Target, an efflux RND transporter periplasmic adaptor subunit from Prosthecochloris, possibly a single domain of it: MAVSFCLVLGACHGGGESLPSAAHDVVRAETDGVAEALQVVRPGGEDVIAVPSSAVFMRGQLEGLQVLGPDGAMSVRWVRTGSEMDGTVAVLSGLDAGEIVVVPYDPSLEEGDLVTPKQ

Starting design, an 89-residue minibinder: MIEELIKKLEELGIAYNYDEESGILIVFLSEDLRLAVEENKRKGVGKFMVSFLYGKPSSEIDYDYGDVERPKKNISLEEALEIIKEYAQ

Computed backbone of the complex, before any changes:
């Protein structure tokens, strides 16, 4: 006698009508501005990735930027900086051209905040 | 917890510098590599962010590529220790 079994995956009764509609734990924030990291040629012919100097902050012995991902999520990125010229600073390591950084550094932002610039 | 990680580093004999003011732990893995480790305390997450810092602290480094990599986020204590053990000299 062969015994068949049905795997019963009853939909549980879905009686709970008010599903939690709470948003996930993402914090939304606004910042004064952003800048795109640009590959620029400085006087003297040096080709660098530059950001506004006010975007760079110090924490301990590290220099950092607040980088926005494609979804607007802020992540702190440690960088090495070079020379400052005309209100911009060269980023020697830690940043790619085209990446978006918060300007100026905004200490109210925390890792993972969804950030939109003010108009 | 950052304090527990520090205790593990001491047990392993791995050099580190912890700046209590900034909350940043620097782990010295080799002549050319440091980790920056921070605890993410938002909403009691208890996870770490780990960044690879290439180059010597007293001079610009000769490495032309990958001096600082994107951080690894949401790293558990165990994962941080695995990274540290993998790269320690």

The site centred on the target's strand residues S75 to W78, R59 and L62, bordered by R80, S93, E99 and loops bearing Q61, D96 and E111. In the starting design, binder I24 lay against target R59, L62 and W78, while binder E38, R42, R70 and K73 formed salt bridges. Every structure and binding outcome here was computed, with nothing measured.

Carrying K43R+M49A+K73R, the binder was predicted to bind about as well as the starting design, which remained the running best. Loop residue 43 left target D25, and alanine at strand position 49 no longer reached target E111. R73 kept lysine's salt bridge to E111 and added contact with target S75, but approached the like-charged target R77. Gains and losses may have cancelled.

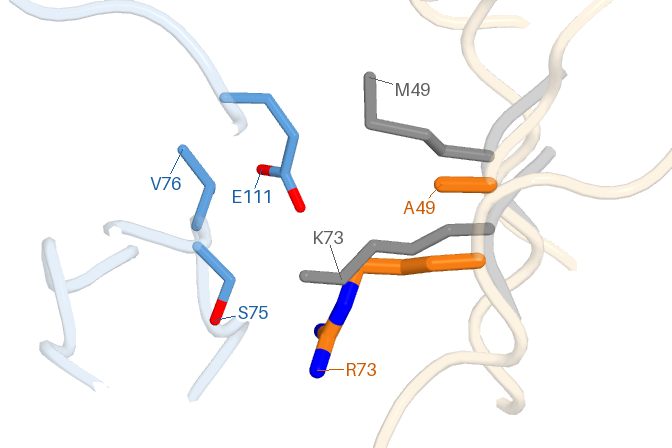
K73R and M49A near target S75, V76 and E111, with old side chains gray, new ones orange and target residues blue. Throughout, dashed lines are the polar contacts of just the one model drawn; some don't hold up in repeat predictions, and the text doesn't count them.

There was reason to expect that G66T made binding neither stronger nor weaker, and it was set aside. Threonine generally suits a strand better than glycine, but here it only grazed target R80 and S93. New contacts from binder N40 and Y65 brought no evident benefit.

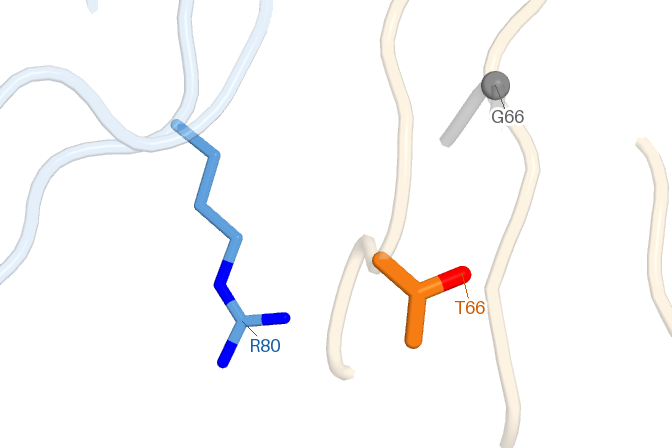
G66T beside target R80, with the old binder laid onto the new pose.

Predicted binding by the R42W+S51R variant trailed that of the running best. Both strand positions grew bulkier: R42 had paired with target E110 and D113, and S51 had just reached target W78. The variant could not be placed reliably on the target, so contacts could not explain the decline.

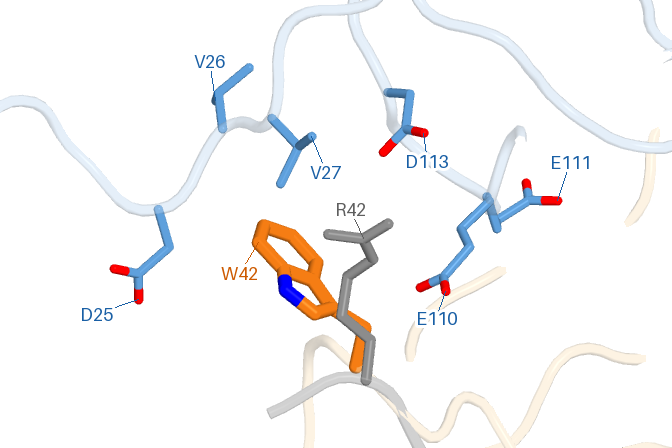
R42W laid onto the earlier design's pose, near target V27, E110 and D113.

Computational scoring of S22A+M49R+D62L+Y63F placed it above the running best, and it took over. In a shifted pose, R49 formed a salt bridge with target E111, which methionine could only touch, and lay against target V76, though close to target R59. Binder F63 met target Q61 and L62, where tyrosine had made no lasting contact. In the binder's loops, A22 stayed on target R59 and L62 brushed target Q61. Charge pairing and added packing were both plausible contributors.

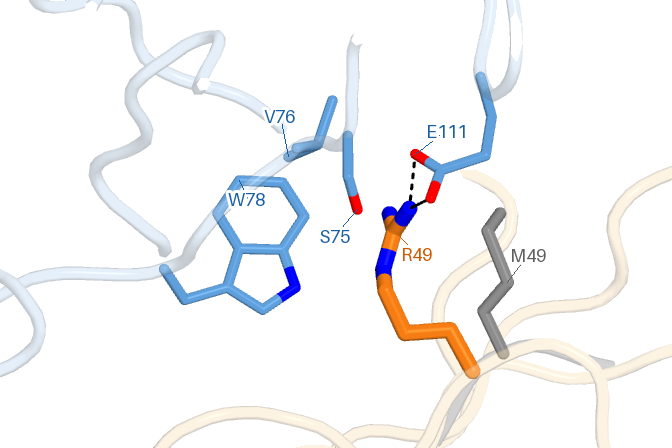
M49R among target S75, V76, W78 and E111.

Carrying R49M+F63L+P71A, the binder was impaired in predicted binding relative to the new running best. Methionine gave up the salt bridge to target E111, L63 moved over to target S93 and G94, and loop residue 71 lost proline's contact with target R77. Binder E38 and V68 also stopped packing against target W78, so the cost may have been widely spread.

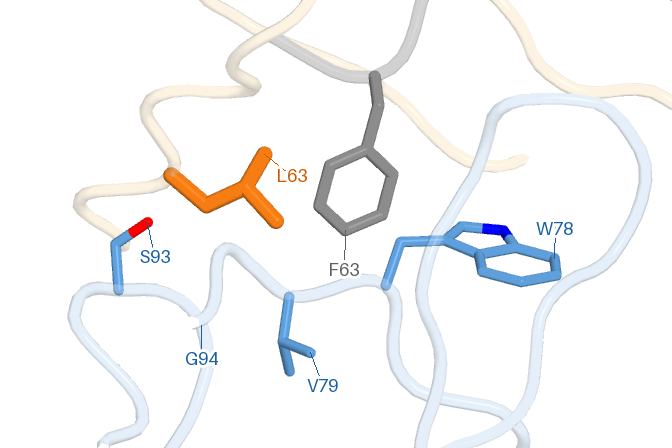
F63L near target W78, V79, S93 and G94, with the old binder laid onto the new pose.

D19S+A36G+L62I was expected to make binding weaker. The original residues had made only glancing contacts, with target G60, L62, W78 and Q61, and their successors held none. The pose shifted and binder V68 lost its backbone hydrogen bond to target S93, suggesting an indirect effect, perhaps helped by glycine loosening a strand.

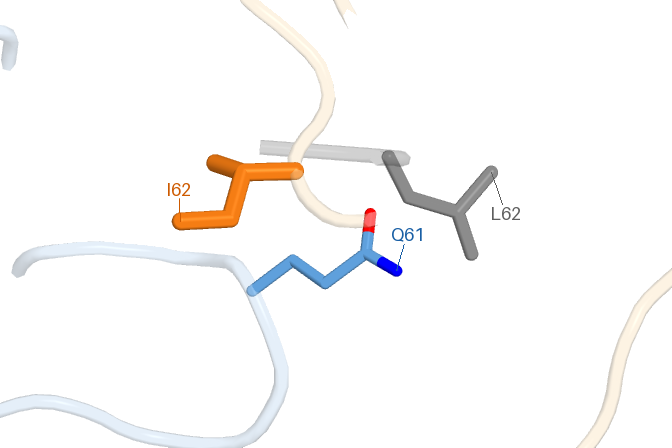
L62I beside target Q61, with the old binder laid onto the new pose.

Modelled binding by the R42K+L53R variant fell short of the running best. Lysine kept the salt bridge to target E110 but lost arginine's contacts with target D113 and V27. R53 pressed more closely on target L62 than leucine had, yet a charged strand residue may have been a poor partner for that hydrophobic side chain.

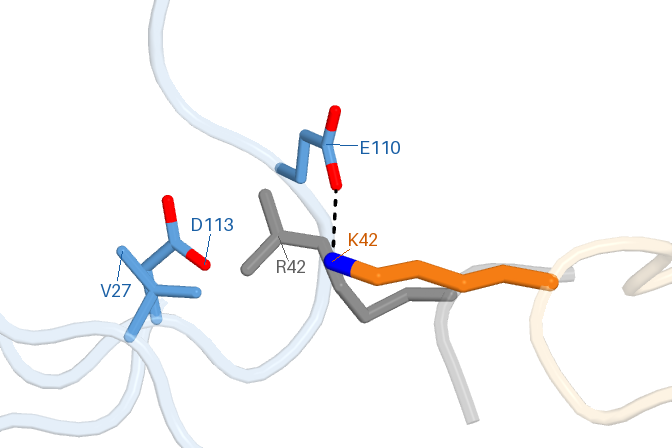
R42K near target V27, E110 and D113.

Computational scoring put A22D+F63L+D67N below the running best. Aspartate only skimmed target R59, forming no salt bridge despite its opposite charge, and N67 loosened the strand's contact with target S93. L63 still met target Q61 and L62, so lost packing at 22 and 67, or leucine's smaller surface, might have been responsible.

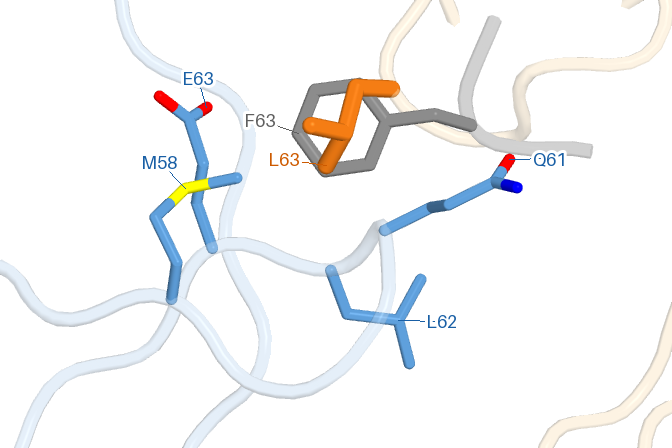
F63L among target M58, Q61, L62 and E63.

With R49F+D67Q+V68D, the binder lost ground in predicted binding. Phenylalanine touched target E111 but could not pair with its charge, and Q67 left target S93. V68 had rested on target W78 and V79, with backbone hydrogen bonds to target S93 and G94, and aspartate kept none of this. A carboxylate was probably ill suited to that nonpolar patch.

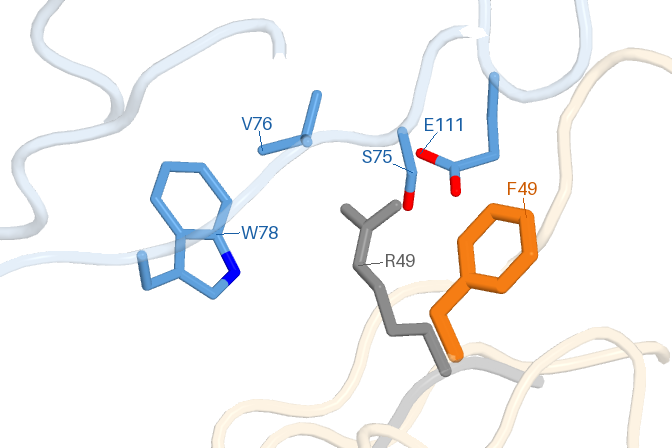
R49F near target S75, V76, W78 and E111.

There was reason to expect that A22S+R42K+Y65F+K73N weakened binding. Strand residue Y65 had hydrogen bonded to the target's V79 backbone and, through its own backbone, to target R80. Phenylalanine, lacking the hydroxyl, made neither bond, a plausible cost. K42 again missed target D113, while S22 stayed on target R59 and N73 hydrogen bonded to target S75.

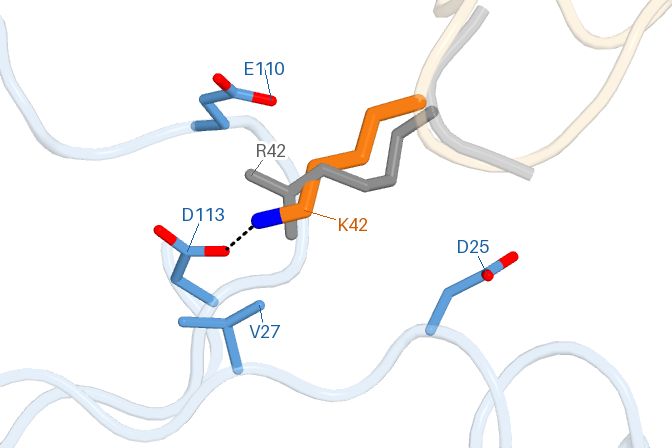
R42K near target D25, V27, E110 and D113.

Predicted binding by the R49M+F63Q+Y65W variant lagged behind the running best. M49 scarcely reached target E111, Q63 abandoned target Q61 and L62, and W65 lost both of tyrosine's hydrogen bonds, merely brushing target R80. A larger ring apparently did not substitute for tyrosine, though any of the three losses could have mattered.

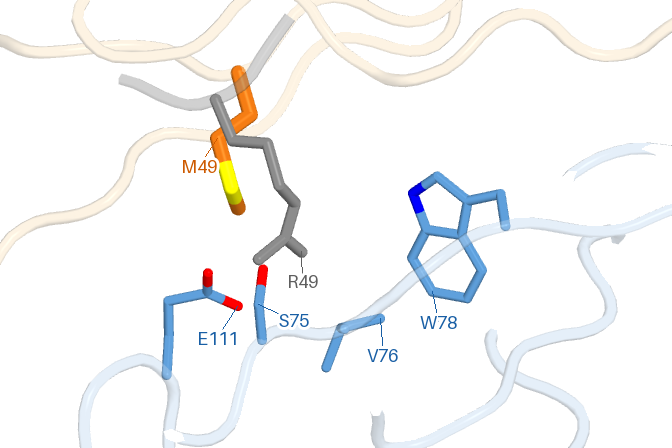
R49M near target S75, V76, W78 and E111.

Computational scoring of N40I placed it above the running best, and it was carried forward. Isoleucine lay against target E111, as asparagine had, and binder R49 now packed there too. A branched hydrophobic residue may have steadied the strand and better covered the glutamate's nonpolar stem. The shifted pose came out ahead even though binder V68 lost its target W78 contact and its hydrogen bond to target S93.

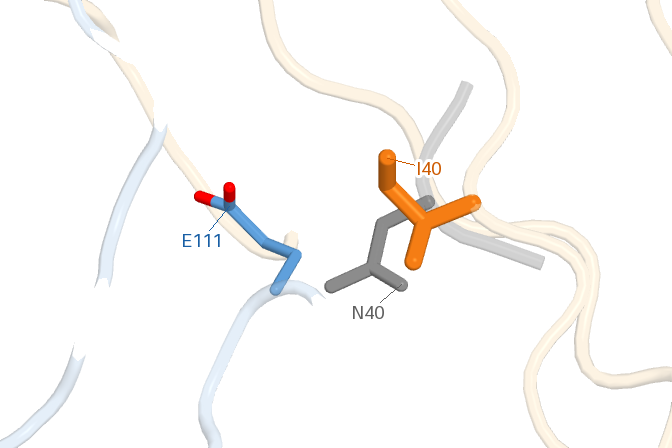
N40I beside target E111.

Carrying E38L, the binder was severely impaired in predicted binding against the running best. Glutamate at this strand position had both touched and hydrogen bonded to target W78, whereas leucine only grazed target R59, and the pose moved. This single replacement showed that leucine was unwelcome, but not whether the lost bond or its branched bulk was to blame.

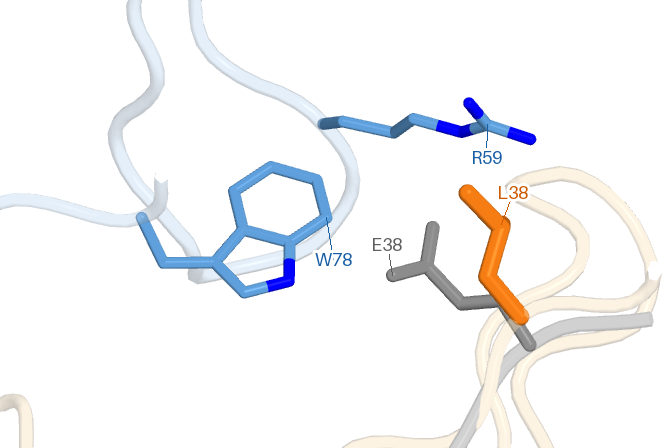
E38L between target R59 and W78.

R49Q+D64K was expected to make binding much weaker. Glutamine reduced arginine's salt bridge with target E111 to a neutral hydrogen bond and gave up contact with target V76. K64 lost only a faint contact with target S93. The contacts pointed toward position 49, although reversing the charge at 64 could also have contributed.

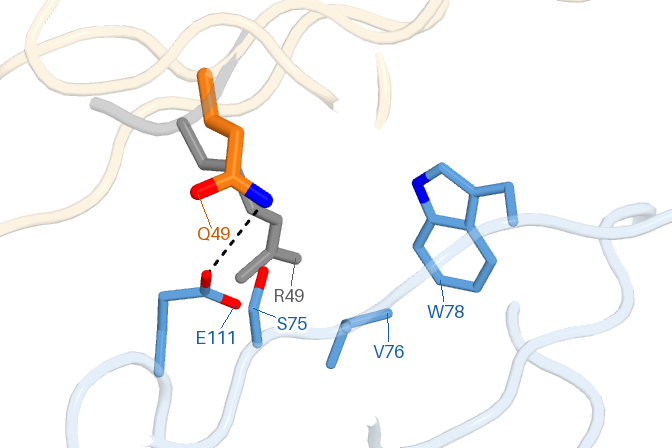
R49Q near target S75, V76, W78 and E111.

Modelled binding by the A22G+K73R variant trailed that of the running best. R73 gained a hydrogen bond to target S75 and a salt bridge to target E111, while glycine surrendered most of the contact with target R59. Since K73R had appeared in an earlier neutral candidate, the missing methyl group or a looser loop at 22 seemed the likelier cause.

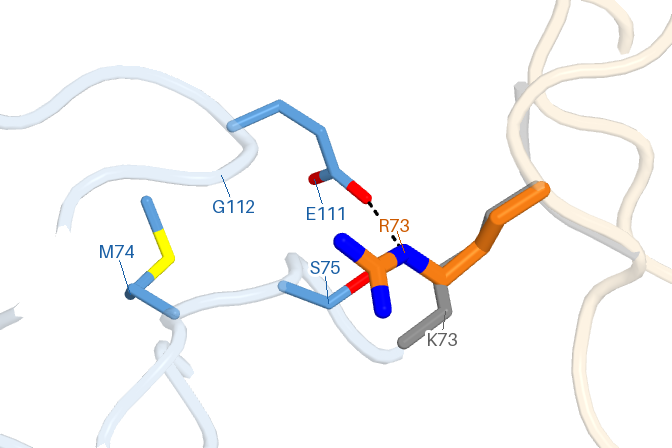
K73R near target M74, S75, E111 and G112.

Computational scoring put D19E+L53N+K73A far below the running best. Position 19 still just brushed target G60, but polar N53 lost leucine's contact with target L62, and A73 was too short to do more than skim target S75 and E111. Binder I24 also came away from target W78, so the hydrophobic centre of the interface had probably loosened.

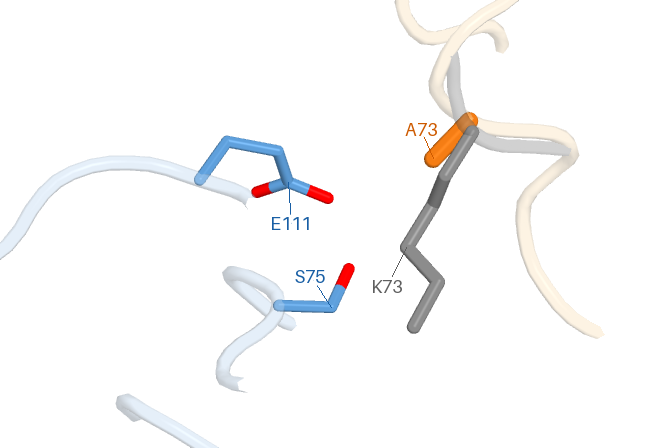
K73A near target S75 and E111, with the old binder laid onto the new pose.

Carrying R42Y+G66T, the binder was improved in predicted binding and became the running best. Tyrosine gave up all of arginine's contacts, including the salt bridges to target E110 and D113, and T66 only grazed target R80 and S93. In the shifted pose, however, binder L62 and F63 engaged target Q61, and binder Y65 met target L62. The benefit probably came from this reseating. G66T alone had been neutral, but in a different background, so neither replacement could be credited separately.

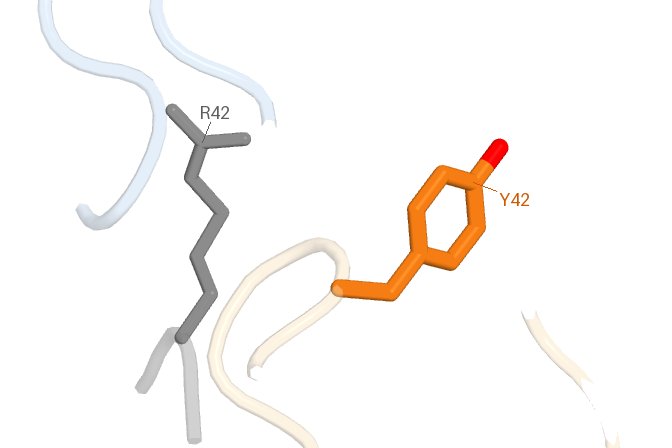
R42Y, with the old binder laid onto the new pose and no target residue close enough to draw.

There was reason to expect that D19M+I61T+Y65M made binding weaker than in the running best. M19 settled against target G60, but loop residue 61 lost its backbone hydrogen bond to target Q61. M65 held on to target R80 while losing tyrosine's packing on target L62 and V79 and its hydrogen bonds to the target's E63 and V79 backbone. Binder L62 and F63 also released target Q61, suggesting that this whole edge had weakened.

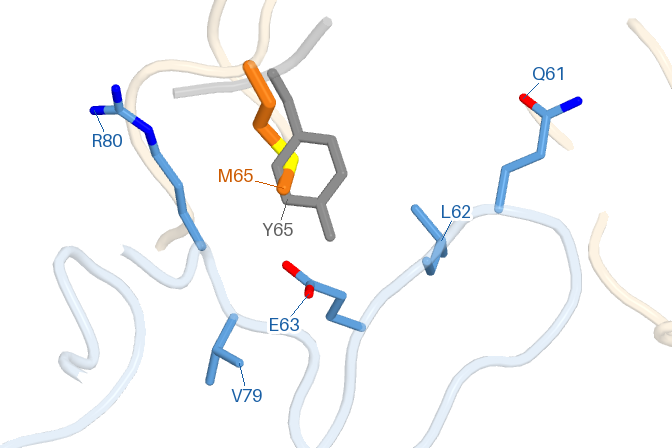
Y65M among target Q61, L62, E63, V79 and R80.

Predicted binding by the E38A+D67R+R70Y variant surpassed that of the running best, and it was kept. Loop residue R70 had formed salt bridges with target D96 and E99, but beside the positive target R77. Tyrosine hydrogen bonded to both acids and packed on target R77 and G94, plausibly keeping the polar contacts without the repulsion. R67 stayed marginal at target S93. A38 lost the hydrogen bond to target W78, which implied that the bond was dispensable here and that leucine's earlier problem may have been its shape.

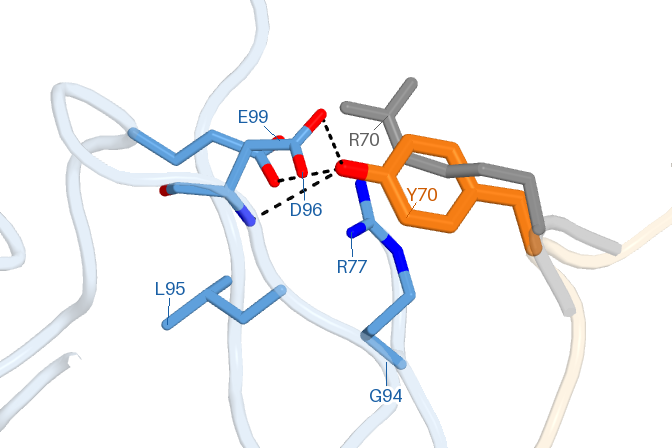
R70Y among target R77, G94, L95, D96 and E99.

That candidate was the best overall, with a confidently modelled interface and predicted binding far better than at the start. It carried S22A+E38A+N40I+R42Y+M49R+D62L+Y63F+G66T+D67R+R70Y.

Final design: MIEELIKKLEELGIAYNYDEEAGILIVFLSEDLRLAVAEIKYKGVGKFRVSFLYGKPSSEILFDYTRVEYPKKNISLEEALEIIKEYAQ

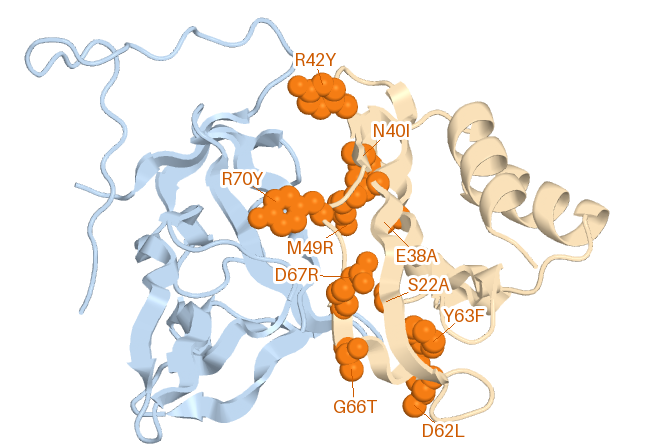
The final complex, with the target pale blue, the binder pale orange and side chains differing from the start as orange spheres.

The predictions favored a binder that covered the target's W78, V79 and L62 with hydrophobic side chains, supplied by binder I24, L53 and V68, and added tyrosines that could both pack and hydrogen bond. Binder Y65 served the target's E63 and V79 backbone, and binder Y70 its R77, D96 and E99. Target E111 was best met by arginine at binder 49, with I40 and K73 alongside. Alanine at binder 22 suited target R59, and binder L62 and F63 suited target Q61. Salt bridges from binder 42 were not required.

The predictions disfavored leucine at 38, giving up arginine at 49 or tyrosine at 65, polar or charged residues at 53 and 68, and glycine or aspartate at 22. Only the preferences for isoleucine at 40 and against leucine at 38 were isolated by single replacements, and the rest were inferred from combinations.